# Mutating a minibinder against Mu-like prophage protein gp16

Our target is Mu-like prophage protein gp16: MANERNYARFYTLLKKMPGADKETLVEQYTNGRTTHLRETTQQEYNKMCRDMEQVAGYDERMSDIRRELRRKRSVCLKLMQQLGIDTTDWNRVNAFCEDARIAGKAFRHISIDELEALAVKLRAIKRKKEVSQGSSEGRGTVVMLSVNNSIEN

We start from this minibinder: MSELEKLVEEFIKLVKEEDNPERAKAYGKIVEIMLRVAKTGKVSEEDLHELAFQYLFLIMLNGVSPEISKLYEEIWKKIRELLKKANQ

Predicted complex (target, then binder):
């Protein structure tokens, strides 16, 4: 009976790498000897799969971090927009955040942990602005009468 | 200047524009090997493995443009031929 290698490990990994080419991977891991997966030695196959697993694990961790950062930034940008900041203008967004009362650094440099604190601050500023406006039927910012600064620490 | 040296210089021009620090580091490791091999004509199997790993890393970290990919493969094949000759 032929003892056939199970290639499911490789194909599962390859699905995580839509830009990867099977023949190129096999060629590189066999030092140009073959492009055919079945012609790899067990050592070559295991090394290729381990390298693919290492890279995929790194990418998944970095992808999760990038997704979390994007999500937390989106919350802050929405709050800034609701406060009247033109969030399509990154220079304006960064300058707003450089104020020590806001974040003390450009928005692009604010960490994931700092973004949570920023969101809390922005919500508090928005809440105070809404109370000021909601205390009359019309419009007003009476409560926020550090009037040239809609931001409080 | 050898054909390999010309190809490596072209590769460097393409990858210099990389803004992502992790991708730039991977390209830097590839370029270091490519330049050394192009200038010395010496290559090991470990060099080829390091090229393969860094290239795989770049593919996973947002891919490689077709222009860079084509040039990488051309350079890789020339480097592999140098190793093959050295083992004869």
């Amino acid at each position: 009976m032929a003892n056939e290698r199970n290639y499911a490990r490789f194909y599962t990994l390859l699905k995580k790498m839509p830009g990867a080419d099977k023949e190129t991977l096999v060629e590189q891991y066999t030092n140009g000897r073959t492009t055919h997966l079945r012609e790899t030695t067990q050592q070559e196959y295991n090394k290729m799969c381990r390298d693919m697993e290492q890279v995929a694990g790194y990418d998944e961790r970095m992808s999760d971090i990038r997704r979390e950062l994007r999500r937390k930034r989106s919350v802050c940008l929405k709050l800034m927009q609701q406060l009247g900041i033109d969030t399509t203008d990154w220079n304006r967004v960064n300058a707003f955040c450089e104020d020590a009362r806001i974040a003390g650094k450009a928005f692009r440099h604010i960490s994931i942990d700092e973004l949570e604190a920023l969101a809390v601050k922005l919500r508090a500023i928005k809440r105070k602005k809404e109370v000021s406006q909601g205390s009359s039927e019309g419009r007003g910012t009476v409560v926020m009468l550090s009037v040239n600064n809609s931001i409080e620490n | 200047m050898s054909e390999l040296e010309k190809l490596v210089e072209e590769f460097i021009k393409l990858v210099k524009e990389e803004d992502n620090p992790e991708r730039a580091k991977a390209y830097g490791k590839i370029v270091e090997i490519m330049l050394r091999v192009a200038k010395t004509g010496k290559v090991s199997e470990e060099d080829l493995h390091e090229l393969a790993f860094q290239y795989l890393f770049l593919i996973m970290l947002n891919g490689v443009s077709p222009e860079i990919s084509k040039l990488y493969e051309e350079i890789w094949k020339k480097i592999r031929e140098l190793l093959k000759k050295a083992n004869q």

Every structure and outcome here comes from computation, and none from experiment.

## L48->H

Let's begin on helix 3 of the binder, where L48 just grazes the target's N31. With L48->H, the mutant scores below the parent sequence, our best design at any given point. The model cannot place this mutant reliably, so the contacts offer no explanation. We keep leucine.

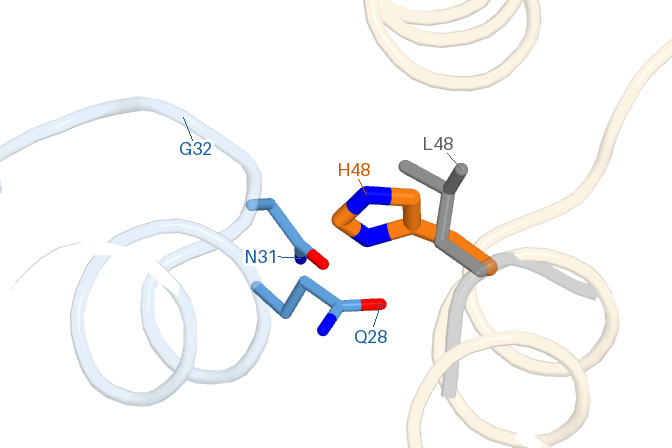
L48->H is overlaid on the parent's pose, with the old side chain gray, the new one orange, and target Q28, N31 and G32 blue. Each close-up shows one of several predicted models, with close polar atoms joined by dashes; the text follows the consensus of the predictions, so the two can differ.

## L56->F

Further along that helix, L56 nestles against M17, D51, M52 and V55 of the target. L56->F makes the design far less likely to bind, by the model. No trustworthy arrangement of the complex emerges, but we can guess that the ring is too bulky for this largely hydrophobic spot. Leucine stays.

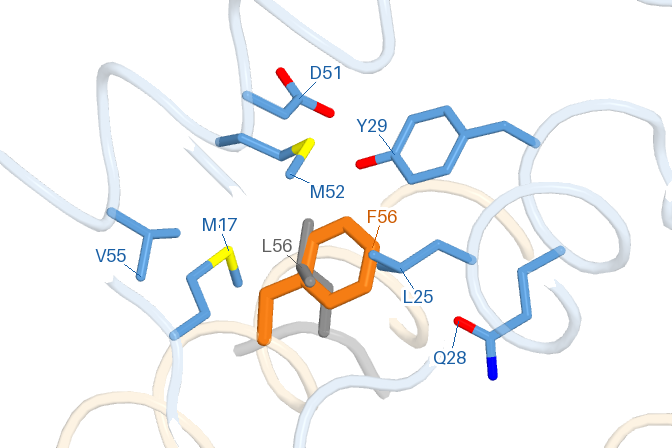
L56->F is shown among target M17, L25, Q28, Y29, D51, M52 and V55.

## E73->K

On the binder's helix 4, E73 only brushes target T24, and E73->K reverses its charge. This mutant scores above the parent sequence. The lysine forms a salt bridge with target D21 and lies against T24, hydrogen bonding to it. A positive charge probably suits the neighborhood of that aspartate better than a negative one. We carry K73 forward.

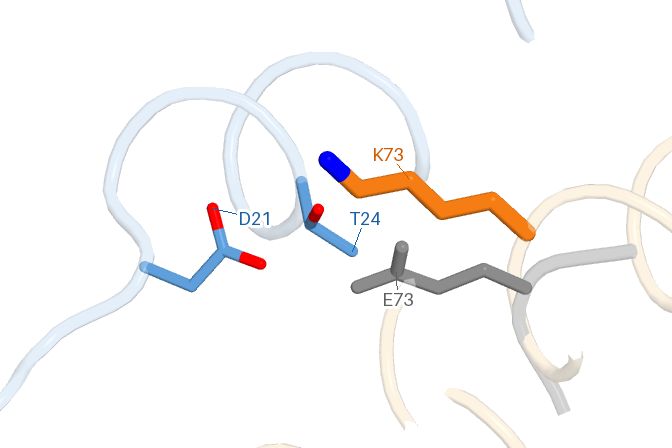
E73->K appears beside target D21 and T24.

## Y72->T

Next door, binder Y72 rests on the target's Q28 and hydrogen bonds to it. What does Y72->T do? By the model, binding becomes less likely. Threonine makes no lasting contact, and binder W76 loses touch with target N31 and G32. The short side chain keeps a hydroxyl but apparently lacks the reach to use it, so we retain tyrosine.

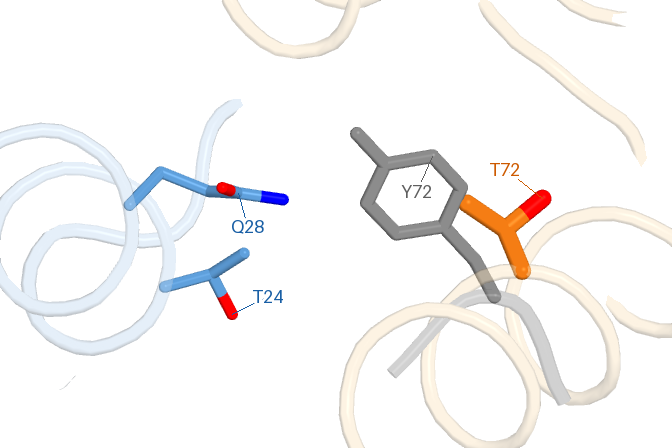
Y72->T is drawn with target T24 and Q28.

## L56->V

Back to binder L56, which now touches target L25 as well as M17, D51, M52 and V55. The mutation L56->V scores below the parent sequence. Valine holds on to L25, M52 and V55 but loses M17 and D51. Taken with the phenylalanine result, this suggests a site sized for leucine, which we keep.

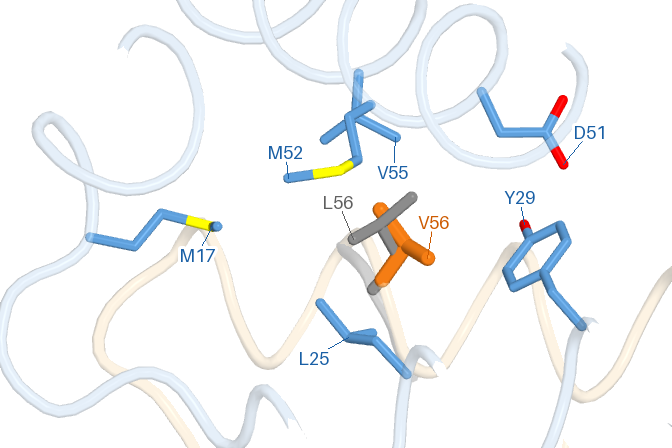
L56->V sits among target M17, L25, Y29, D51, M52 and V55.

## W76->Q

W76, on the binder's helix 4, spreads across target E27, Q28, N31 and G32. After W76->Q, the model finds the design less likely to bind. Glutamine leans on Q28 and hydrogen bonds to it, but leaves the rest uncovered. That bond seems poor compensation for a broad ring, and tryptophan remains.

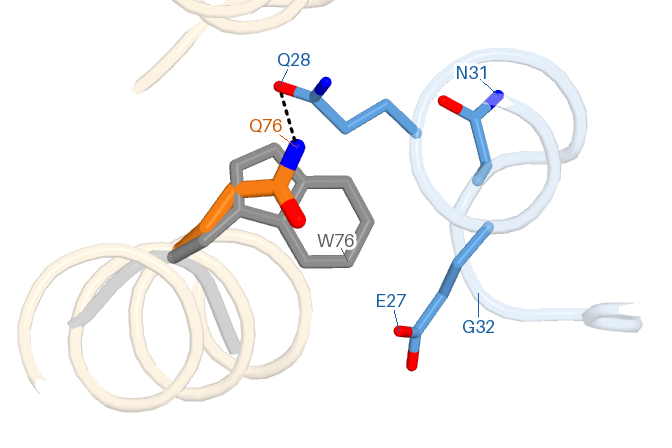
W76->Q faces target E27, Q28, N31 and G32.

## W76->K

W76->K exchanges the same ring for a positive charge, over a patch that includes the target's acidic E27. This mutant scores far below the parent sequence. Lysine only hydrogen bonds to target Q28, with no salt bridge to E27, and binder Y72 stops packing against Q28. A thin, flexible chain presumably cannot cover this surface, so we discard it.

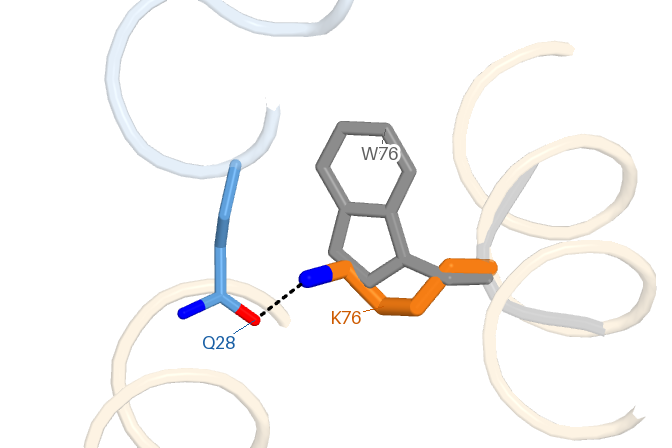
W76->K is shown near target Q28, with the earlier binder overlaid on the new pose.

## E22->S

Over on helix 2, the binder's E22 has a salt bridge with target R66. With E22->S, the design scores about level with the parent sequence. Serine gives up the bridge and merely skims target Y58, which suggests that this charge pair contributes little. We stay with glutamate.

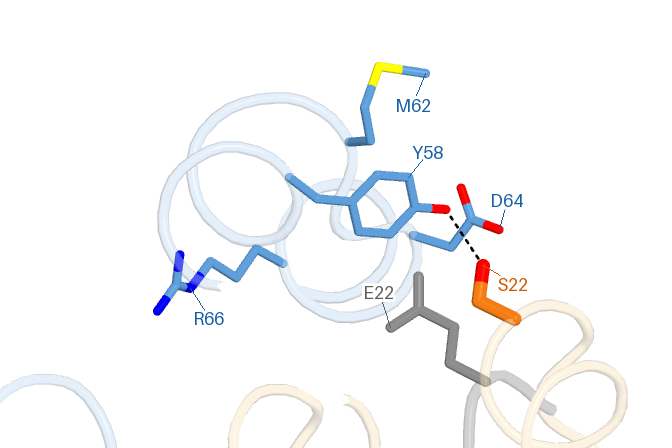
E22->S appears with target Y58, M62, D64 and R66.

## M60->V

M60, on the binder's helix 3, reaches target K16, M17, V55, A56 and D59. Shorten it with M60->V, and the model rates binding as more likely. Valine touches only M17, V55 and D59, while binder I59 picks up target G19 and binder E22 loses its salt bridge. Perhaps the compact side chain lets the helix settle better, though the contacts don't establish that. V60 joins the parent sequence.

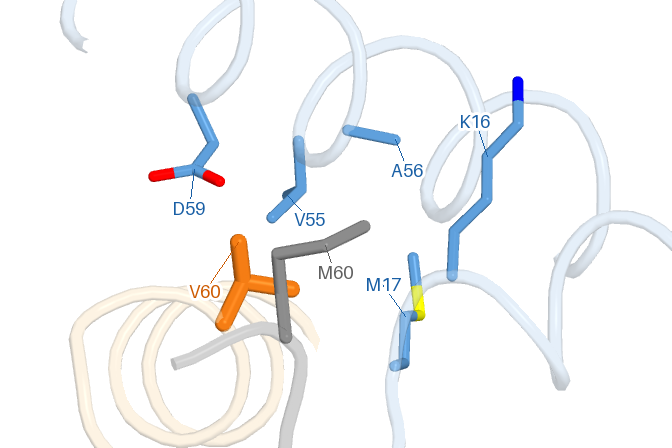
M60->V is drawn against target K16, M17, V55, A56 and D59.

## I59->M

Its neighbor I59 lies against G19 and A20 in a target loop. The I59->M mutant scores above the parent sequence. Methionine keeps those contacts, extends to target M17, D21 and L25, and makes a backbone-to-backbone hydrogen bond with G19. Binder Y55 and L56 also gain target T24 and Y29, respectively. The unbranched chain probably follows the loop more closely, and we adopt it.

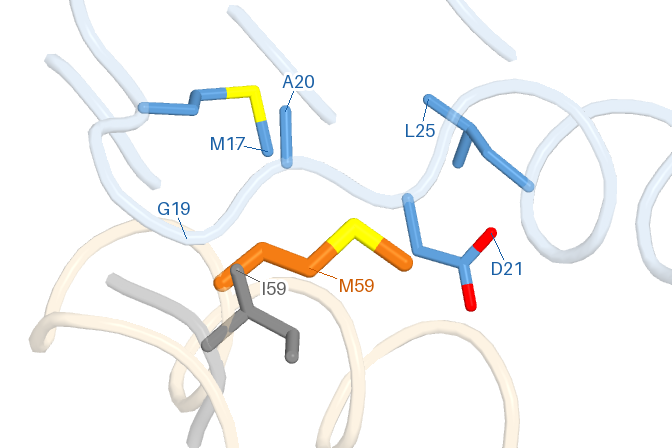
I59->M lies alongside target M17, G19, A20, D21 and L25.

## W76->K with M59 and V60

The parent sequence now carries M59 and V60, and its W76 still covers target E27, Q28, N31 and G32. In this background, W76->K is again far less likely to bind, by the model. Lysine manages just a hydrogen bond to Q28. Binder R80 gains a salt bridge with target E27, but that apparently cannot replace the ring's packing. We keep W76.

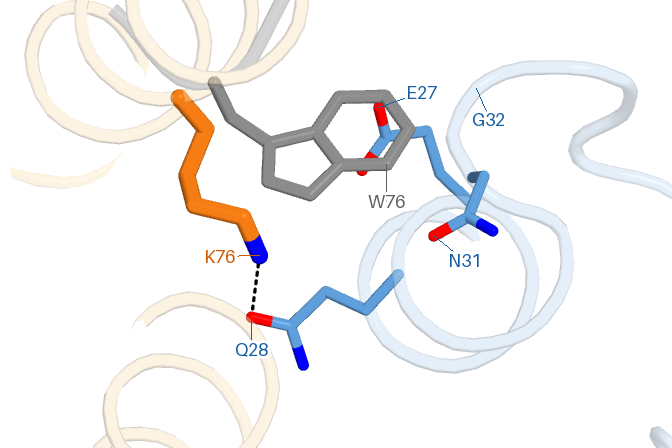
W76->K is seen with target E27, Q28, N31 and G32.

## F57->I

Consider another aromatic residue, F57 on the binder's helix 3, which contacts target V55 and Y58. F57->I leaves the predicted chance of binding about the same. Isoleucine reaches the same partners, and binder L61 now meets target Y58 and M62. Hydrophobic bulk may be enough here, but with no gain, phenylalanine stays.

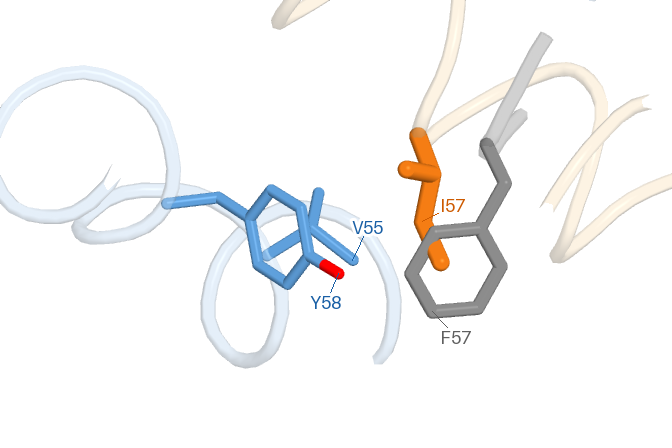
F57->I sits next to target V55 and Y58.

## F53->A

One helical turn away, binder F53 presses against target D51, Q54 and V55. Cut it back with F53->A, and the mutant scores below the parent sequence. Alanine has no stable contact, and nearby binder H49 and A52 lose interactions too. The ring seems to help seat this stretch of helix, so we leave it in place.

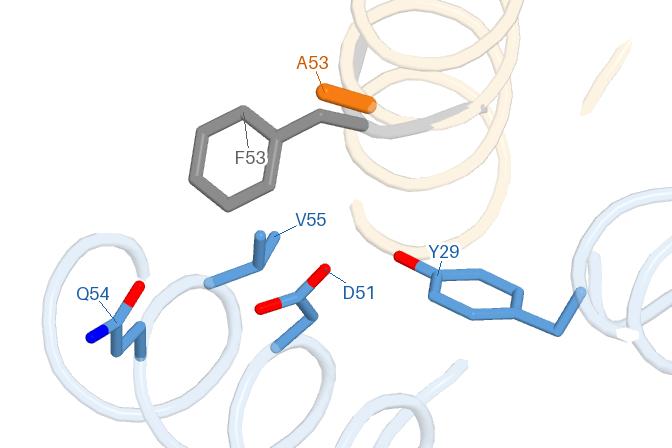
F53->A is shown with target Y29, D51, Q54 and V55.

## H49->E

H49, also on the binder's helix 3, touches target K47 and hydrogen bonds to target D51. The model rates H49->E about as likely to bind as the parent sequence. You might expect a salt bridge to K47, but glutamate hardly reaches it. The histidine's contacts look dispensable, although we keep it.

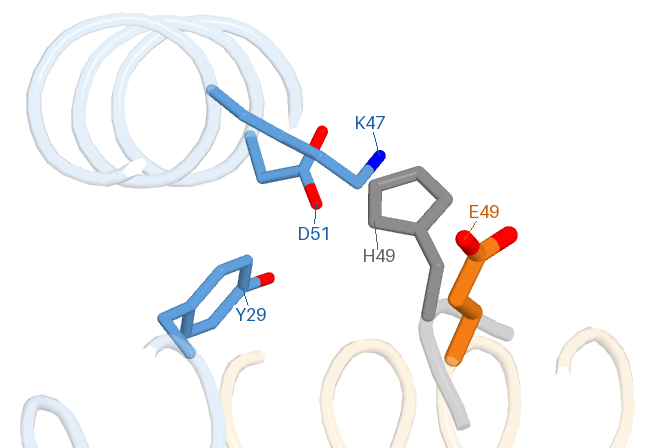
H49->E appears near target Y29, K47 and D51.

## R80->H

On helix 4, binder R80 rests against target N31 and hydrogen bonds to its backbone. R80->H scores much the same as the parent sequence. Histidine reproduces those interactions, which suggests that they don't need arginine's length or charge. The parent sequence is unchanged.

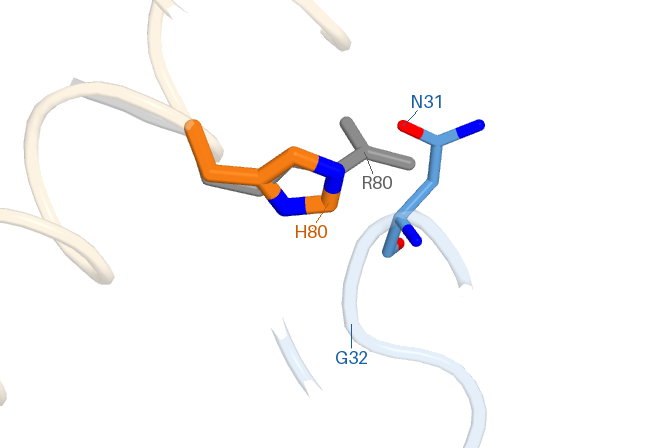
R80->H is drawn beside target N31 and G32.

## L51->Y

L51, on the binder's helix 3, makes only glancing contact with target Q28. L51->Y lowers the modelled likelihood of binding. Tyrosine engages Q28 no better, while binder H49 loses its hydrogen bond to target D51 and binder Y55 leaves target T24. Other contacts form, so the cause is unclear. We retain leucine.

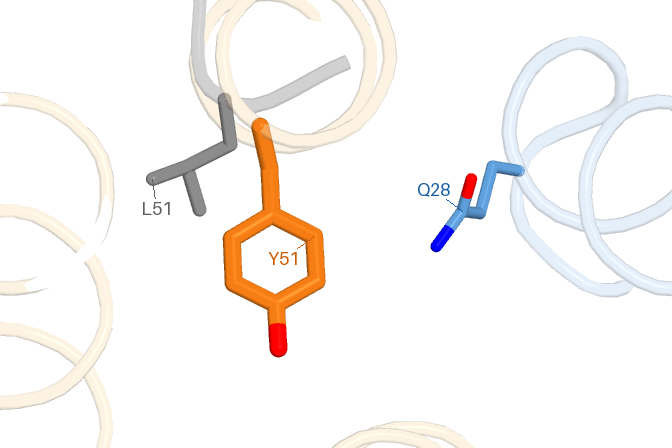
L51->Y is shown with target Q28.

## M59->K

Binder M59 runs along target M17, G19, A20, D21 and L25, and M59->K puts a positive charge near that aspartate. The mutant scores below the parent sequence. Lysine does form a salt bridge with D21, but it packs only against G19, and the backbone hydrogen bond disappears. Close fit along the loop probably matters more here than charge pairing, so methionine stays.

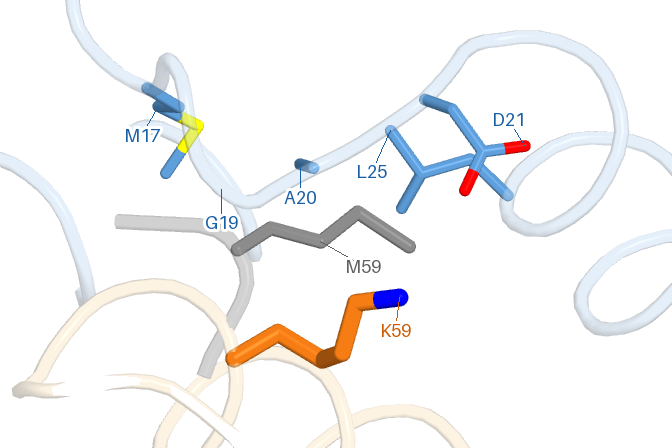
M59->K lies by target M17, G19, A20, D21 and L25.

## L51->R

We return to binder L51 and its faint contact with target Q28, this time with L51->R. By the model, this mutant is less likely to bind. Arginine lies on Q28 and hydrogen bonds to it, yet binder L56 and M59 both lose target M17. As with tyrosine, a larger residue here may disturb packing elsewhere. Leucine remains.

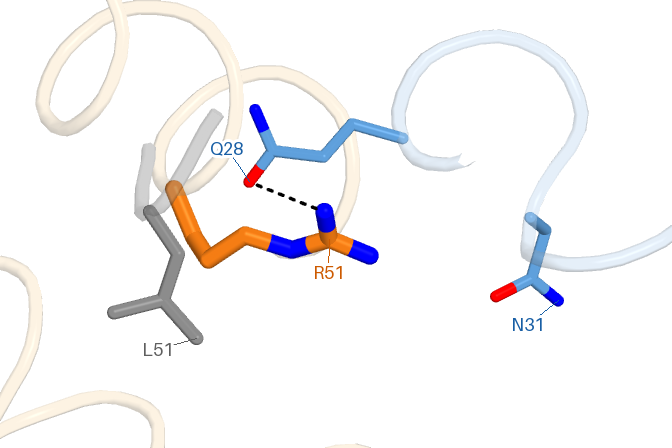
L51->R appears with target Q28 and N31.

## The resulting design and what gp16 asks of a binder

Our best design combines E73->K, M60->V and I59->M: MSELEKLVEEFIKLVKEEDNPERAKAYGKIVEIMLRVAKTGKVSEEDLHELAFQYLFLMVLNGVSPEISKLYKEIWKKIRELLKKANQ

It scores far above the starting design, and the model is confident in its interface.

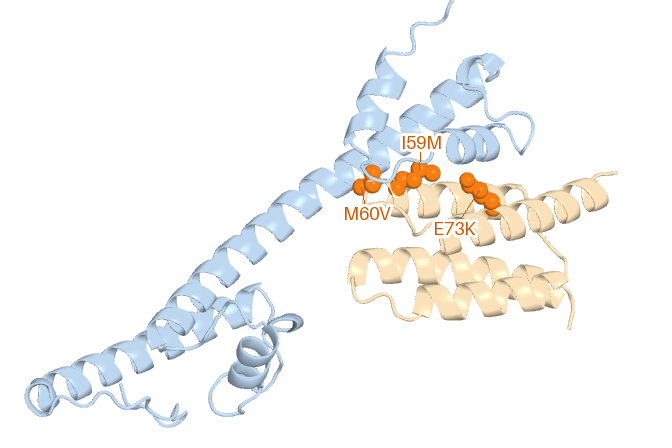
The whole final complex has the target in pale blue, the binder in pale orange, and mutated binder side chains M59, V60 and K73 as orange spheres.

So what do the predictions favor? On binder helix 3, they favor hydrophobic side chains of well-matched size. That means leucine at 56 against target M17, L25, M52 and V55, phenylalanine at 53, flexible methionine at 59 along the target's loop, and compact valine at 60. On helix 4, they favor tyrosine at 72 and tryptophan at 76 around target Q28, with lysine at 73 pairing with target D21. Binder positions 22, 49, 57 and 80 each tolerate the one substitution tried.

The predictions argue against enlarging or shrinking binder L56, removing the rings at 53, 72 or 76, placing histidine at 48, or putting larger residues at 51. At 59 and 76, they favor keeping broad packing over trading it for a new salt bridge or hydrogen bond.